Biochemist: The target is a DUF1492 domain-containing protein from Bacillota: MAENKGKSAVTLYDRTVKYLSQIEYIDEMIGEKQDIIDSLRSSITGTSASTESERVQTSPKDRLGETCAKIVDLCEQLNKDIDSFVDMKAEVIQTIDQYVDDLKERRLLYLRYLKFIPIESCAKELHVSRRTAYNLHKAGIHKISNKFKDLHKIT

The starting binder is: SEVERELERLEREAREAKAAGDELRIALIRTEFYVLLRRVLHRLGDGSASGLQAVRAAFRRRARRLAR

Predicted starting complex, target first:
């Protein structure tokens, strides 16, 4: 194996990790949007109309309507984010199952990328050393990245 | 099961919200379906892609009924 190694393999490895990490990023965005929605709902029900710093031209009904519209819009965005989360999760499961034949490597990748468990905590879960957990991760990622190379997997 | 009871509650609340013409509440209930779906799928974890897809399809059918 004396081809364009090192440079190309490192790039595919990093892209594979980034691809698998998307699920956790989307999950964080879902949590943030839920918090914003909850905050806006609380502002409707729990806050009396205090307008000391605002001009009188905006009525409480207009502010309520604007807040309700914002909640509806964020709900629609959140629903799409959850659909993307589900689609990505299904795709990642299929990718791991198809390309990673070693059971411990599969389990580590599931814990790390589907359950968002750091590799060192995955070691404890799998009853292996930290070094073994990092080796399992590296081996699993290499198996996926090699198949991405063969399939020219792109965005 | 607990998930079925939650789904039945959401469907009941959606019917009430539709009868009242409460568009905000309908949107919030629809989102609660998606949030419940995410929670269920997280519990299933790494079961199977086909099982995960079947659960999503069932939730999507119920969510579409809220859109009318």
């Amino acid at each position: 194996m004396a081809e364009n190694k090192g440079k190309s393999a490192v790039t595919l490895y990093d892209r594979t990790v980034k691809y698998l990490s998307q699920i956790e990023y989307i999950d964080e965005m879902i949590g943030e949007k839920q918090d914003i929605i909850d905050s806006l709902r609380s502002s409707i029900t729990g806050t009396s109309a205090s307008t000391e710093s605002e001009r009188v031209q905006t009525s409480p009904k207009d502010r309520l309507g604007e807040t309700c519209a914002k909640i509806v819009d964020l709900c629609e965005q959140l629903n799409k984010d959850i659909d993307s989360f589900v689609d990505m999760k299904a795709e990642v499961i299929q990718t791991i199952d198809q390309y990673v034949d070693d059971l411990k490597e599969r389990r580590l990748l599931y814990l790390r990328y589907l359950k968002f468990i750091p590799i060192e905590s995955c070691a404890k879960e799998l009853h292996v050393s930290r070094r073994t957990a990092y080796n399992l991760h590296k081996a699993g990622i290499h198996k996926i990245s090699n198949k991405f190379k063969d399939l020219h997997k792109i965005t | 099961s607990e998930v079925e009871r939650e789904l039945e509650r959401l469907e009941r609340e959606a019917r009430e919200a539709k009868a009242a013409g409460d568009e905000l509440r309908i949107a919030l209930i629809r989102t609660e379906f998606y949030v419940l779906l995410r929670r269920v799928l997280h519990r299933l974890g790494d079961g199977s892609a086909s099982g995960l897809q079947a659960v999503r399809a069932a939730f999507r059918r119920r969510a579409r009924r809220l859109a009318r």

Structural biologist: Every structure and outcome here is computed rather than measured.

Biochemist: Characterise the effect of these binder mutations: T to I at position 31, Y to W at 34, D to Y at 46 and R to M at 56.

Structural biologist: Very unfavourable: predicted binding suffers badly. The binder shifts, I31 loses the hydrogen bond to target N79, and M56 cannot keep the salt bridge to target D87. Added packing by Y46 apparently doesn't compensate.

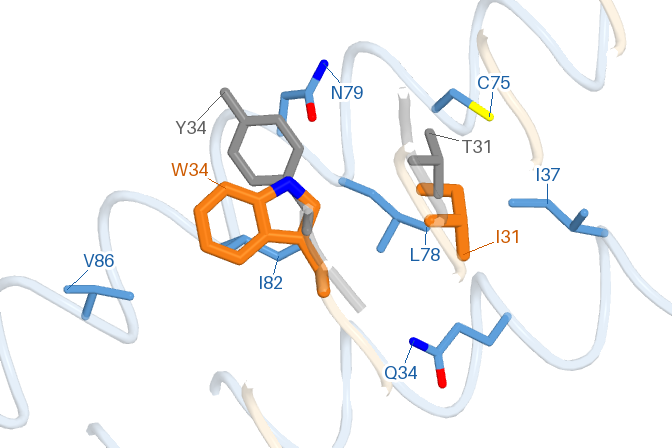
T to I at 31 and Y to W at 34 near target C75, N79 and I82, with old side chains gray, new ones orange and target residues blue. Here and below, any dashes link polar atoms that lie close in one sampled model; the discussion ignores those that don't recur across predictions.

Biochemist: Are R to I at position 43, A to V at 49 and R to K at 60 harmful or helpful?

Structural biologist: Helpful, by prediction; this becomes the reference. On the binder's third helix, V49 extends its packing beyond target Q94 to hydrophobic A90 and I93. The I43 backbone hydrogen-bonds to target K115, and K60 keeps the salt bridge to target D83. No mutation earns the credit alone.

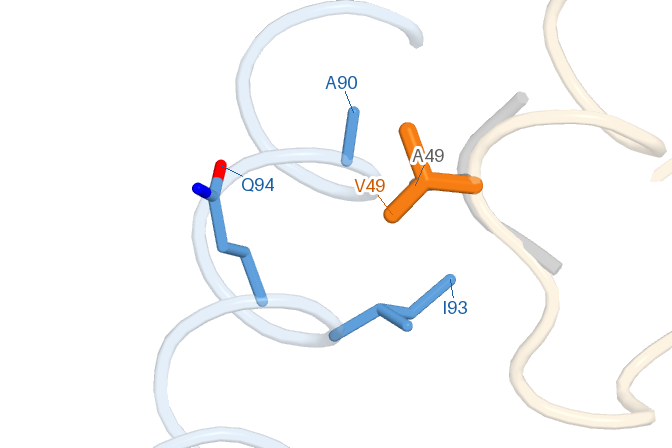
A to V at 49, with target A90, I93 and Q94.

Biochemist: What happens with L to M at position 24, V to Y at 35, L to E at 41 and R to D at 56?

Structural biologist: Predicted binding gets much weaker, and no reliable placement emerges. Plausibly, E41 puts charge against hydrophobic target V86, while D56 repels target D83 and D87, the arginine's former partners.

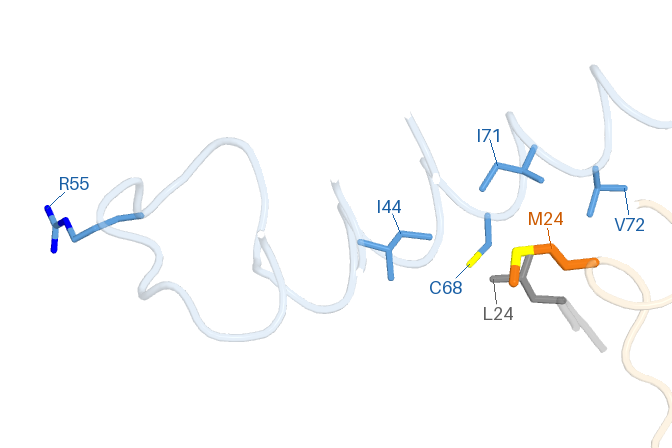
L to M at 24, with target C68 and I71.

Biochemist: Characterise Y to R at position 34, V to L at 35, V to E at 49 and K to R at 60.

Structural biologist: Neutral: predicted binding is essentially unaltered, so the reference stays. R34 keeps the tyrosine's packing and pairs with target D83, which position 60 releases. L35 reaches target I82, but E49 loses target A90 and I93. Gains and losses may cancel.

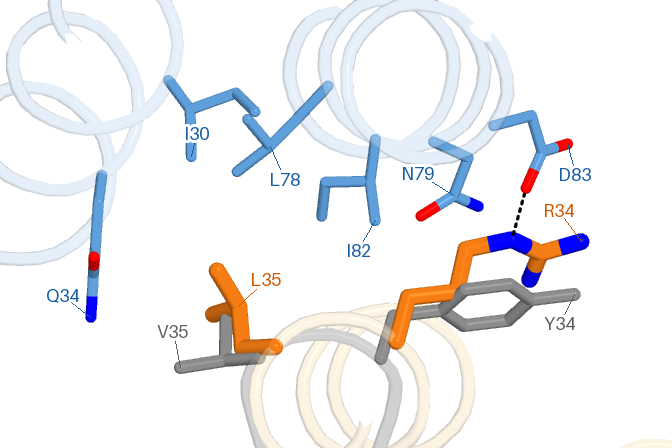
Y to R at 34 and V to L at 35, with target Q34, I82 and D83.

Biochemist: Do T to I at position 31, D to P at 46, V to R at 49 and K to Y at 60 harm or help?

Structural biologist: They're very harmful in the prediction, leaving no dependable arrangement to inspect. Isoleucine lacks the hydroxyl T31 offers target N79, and tyrosine lacks the charge for target D83, but the cause is unresolved.

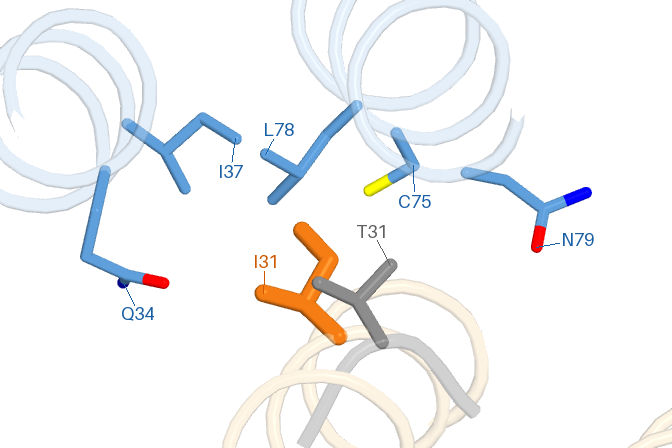
T to I at 31, with target C75, L78 and N79.

Biochemist: What if we go with Y to L at position 34, H to N at 42 and G to A at 47?

Structural biologist: Predicted binding gets weaker. N42 trades target K115 and F116 for a hydrogen bond to target D27. L34 still packs on target I82, but binder T31 loses its hydrogen bonds, suggesting the second helix sits differently.

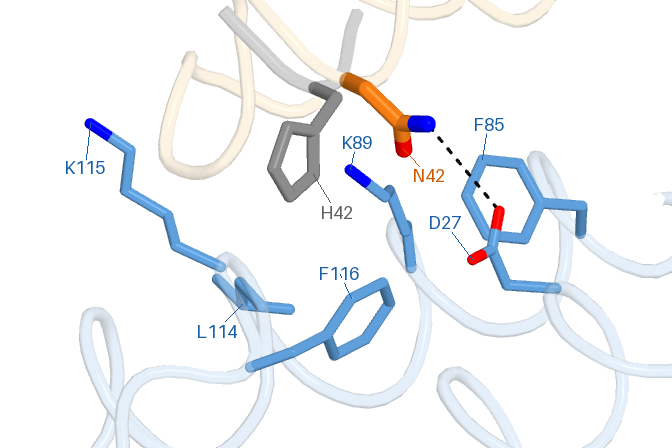
H to N at 42, with target D27, K115 and F116.

Biochemist: Characterise D to Q at position 22, L to I at 24 and L to A at 28.

Structural biologist: Very unfavourable for predicted binding. Both leucines, early in the second helix, pack against target I71, and neither replacement does. Losing that hydrophobic cover probably matters, since position 22 makes no lasting contact either way.

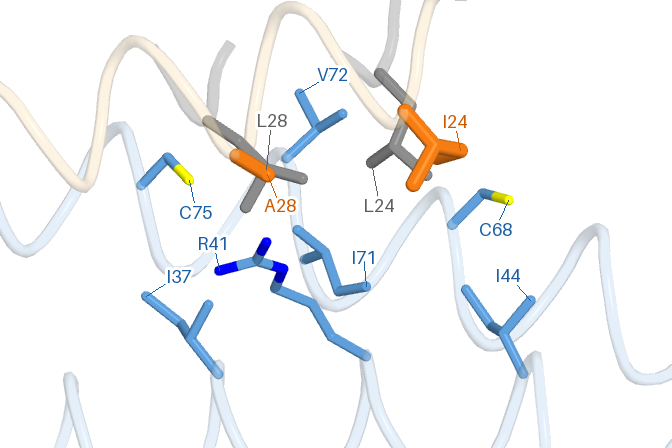
L to I at 24 and L to A at 28, with target R41, C68 and I71.

Biochemist: Harmful or helpful: D to Q at position 22, R to H at 25, R to E at 30 and R to E at 38?

Structural biologist: Harmful, the prediction says. Binder R38 pairs with target D27, packs on target I30 and hydrogen-bonds to target Q34. E38 finds target K89 but puts negative charge beside D27, the likeliest problem, as the other positions hardly meet the target.

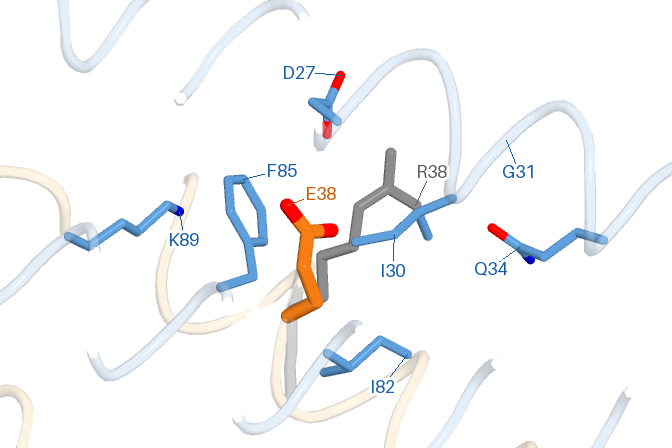
R to E at 38, with target D27, Q34 and K89.

Biochemist: What happens with L to F at position 24, L to Q at 28, V to F at 35 and D to Y at 46?

Structural biologist: Expected binding falls sharply. The aromatic rings all add packing, but polar Q28 leaves target I71 and binder T31 loses its hydrogen bonds. Extra bulk may disturb the helix's fit.

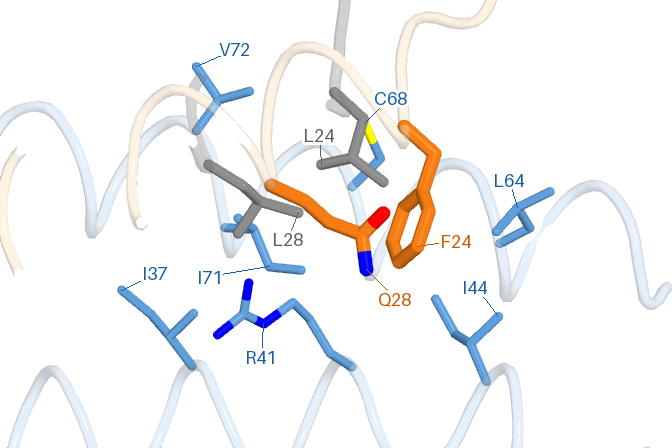
L to F at 24 and L to Q at 28, with target R41, I44 and I71.

Biochemist: Characterise L to I at position 41, L to F at 52 and R to W at 56.

Structural biologist: Unfavourable: modelled binding suffers. I41 slips off target V86, and W56 forfeits the salt bridges to target D83 and D87. Broader packing by F52 seems insufficient compensation.

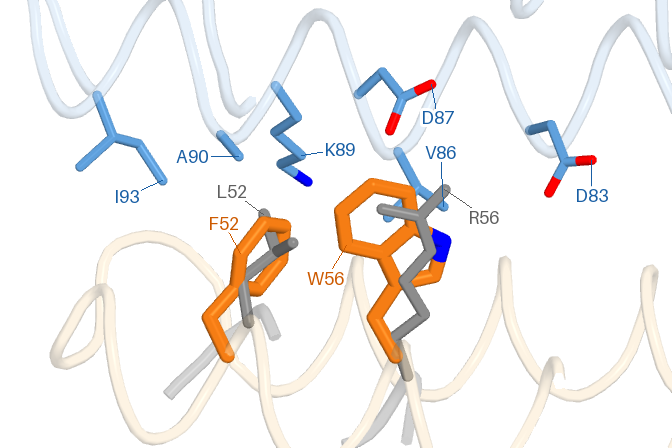
R to W at 56 and L to F at 52, with target D83, V86 and D87.

Biochemist: Are E to D at position 32, H to N at 42, I to E at 43 and A to L at 63 harmful or helpful?

Structural biologist: Helpful, as predicted, making this round's design the reference. N42 leaves target K115 and F116, hydrogen-bonds to target D27 and K89, and packs on target F85. E43 only grazes target K115, while D32 and L63 make no persistent contact. N42 looks influential, but it appeared in a losing round without the K89 and F85 contacts, so context probably matters.

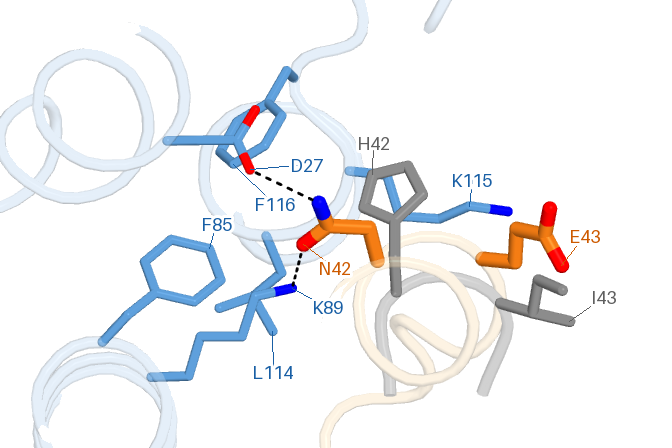
H to N at 42 and I to E at 43, with target D27, F85, K89 and K115.

Biochemist: What happens with R to D at position 38, L to F at 41 and G to R at 45?

Structural biologist: Predicted binding gets much weaker. F41 still covers target V86, and R45 engages nothing steadily. D38 pairs with target K89 but, like glutamate earlier, probably repels target D27.

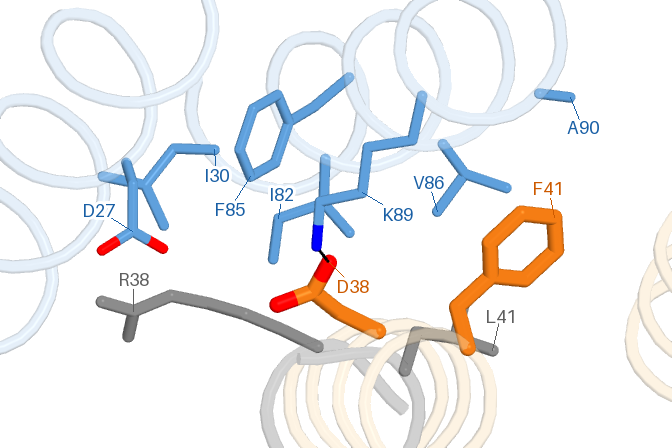
R to D at 38 and L to F at 41, with target D27, V86 and K89.

Biochemist: Characterise R to N at position 30, L to E at 41, L to F at 52 and R to H at 56.

Structural biologist: Very unfavourable: computed binding drops steeply, although E41 gains a salt bridge to target K89. H56 hydrogen-bonds to target D83 but loses arginine's salt bridges, and F52 leaves target V86; both may contribute.

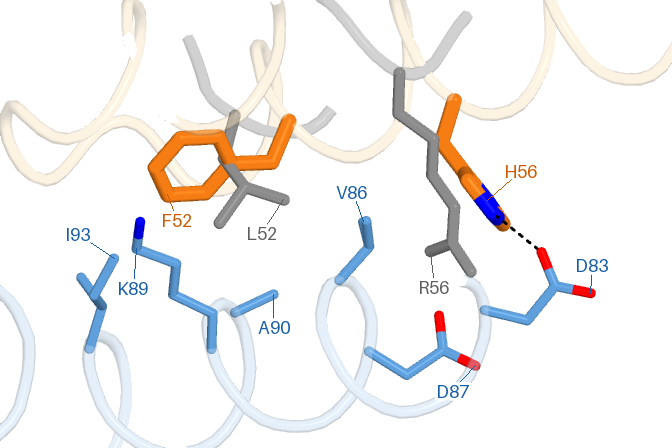
R to H at 56 and L to F at 52, with target D83, V86 and D87.

Biochemist: Do L to F at position 10, T to A at 31 and V to A at 35 harm or help?

Structural biologist: Neither; the prediction is roughly neutral, and the reference stands. F10 has no steady target contact, and A35 merely brushes target Q34. A31 packs on target I37, giving up the hydrogen bonds to target C75 and N79, so those seem dispensable.

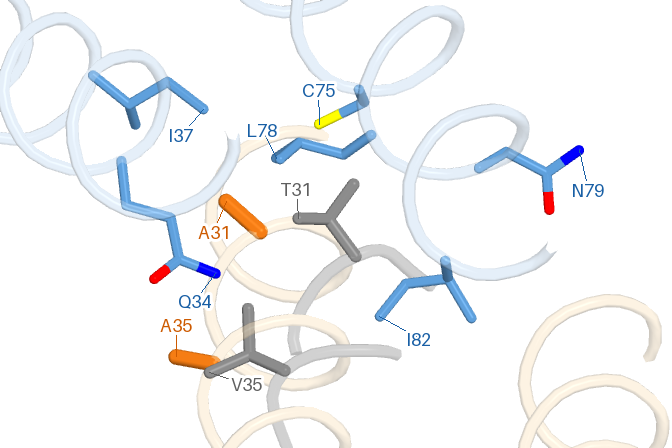
T to A at 31 and V to A at 35, with target Q34, I37, C75 and N79.

Biochemist: What happens with L to D at position 28, R to K at 38 and R to S at 56?

Structural biologist: Predicted binding weakens greatly. D28 pairs with target R41 but abandons target I71. K38 keeps the salt bridge to target D27 without arginine's hydrogen bonds, and short, uncharged S56 loses target D83 and D87.

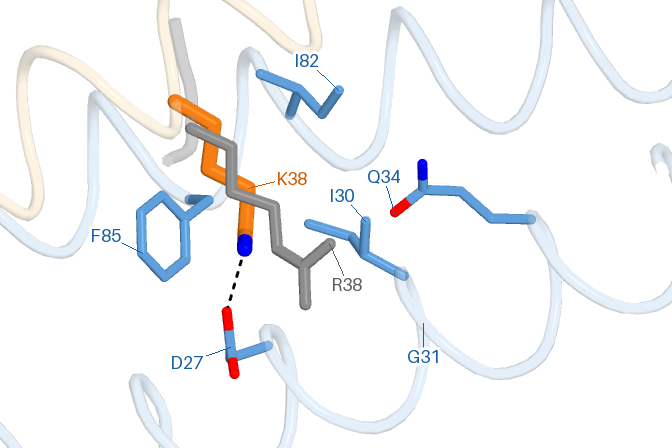
R to K at 38, with target D27, I30 and Q34.

Biochemist: Characterise V to P at position 35, R to L at 38 and D to W at 46.

Structural biologist: Very unfavourable for predicted binding. L38 packs on target I30 and F85 but cannot bond to target D27 or Q34. Proline may distort the second helix, and binder L24 and L28 both leave target I71. W46 adds loop packing without rescuing the design.

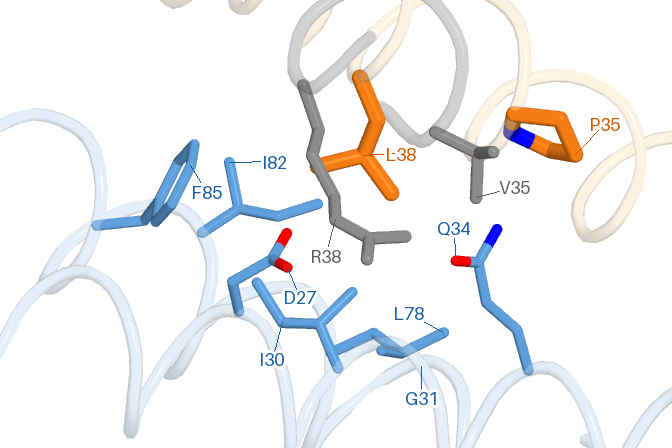
R to L at 38 and V to P at 35, with target D27, I30 and Q34.

Biochemist: Which design is best overall?

Structural biologist: The reference from round eleven, which also carries V49 and K60 from round two. It is predicted to bind far better than the start, with a confidently modelled interface: SEVERELERLEREAREAKAAGDELRIALIRTDFYVLLRRVLNELGDGSVSGLQAVRAAFKRRLRRLAR

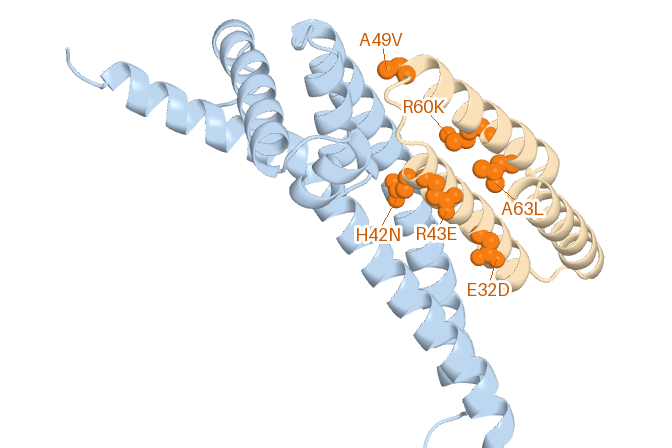
The final complex, with the target pale blue, the binder pale orange and side chains differing from the start as orange spheres.

Biochemist: What does this target want from a binder?

Structural biologist: The predictions favour arginine at binder positions 38 and 56, facing target D27 and the target's D83 and D87 respectively. They favour leucines at 24 and 28 over target I71, and at 41 and 52 around target V86. The best design adds polar N42 between target D27 and K89, compact hydrophobic V49 against target I93, and positive K60 beside target D83. Binder positions 31, 34 and 35 tolerate some substitutions.

Because mutations came in groups, each preference is an inference. The predictions argue against acids at 38 or 56, small or polar residues at 28, proline within the second helix, and trading established salt bridges for extra bulk.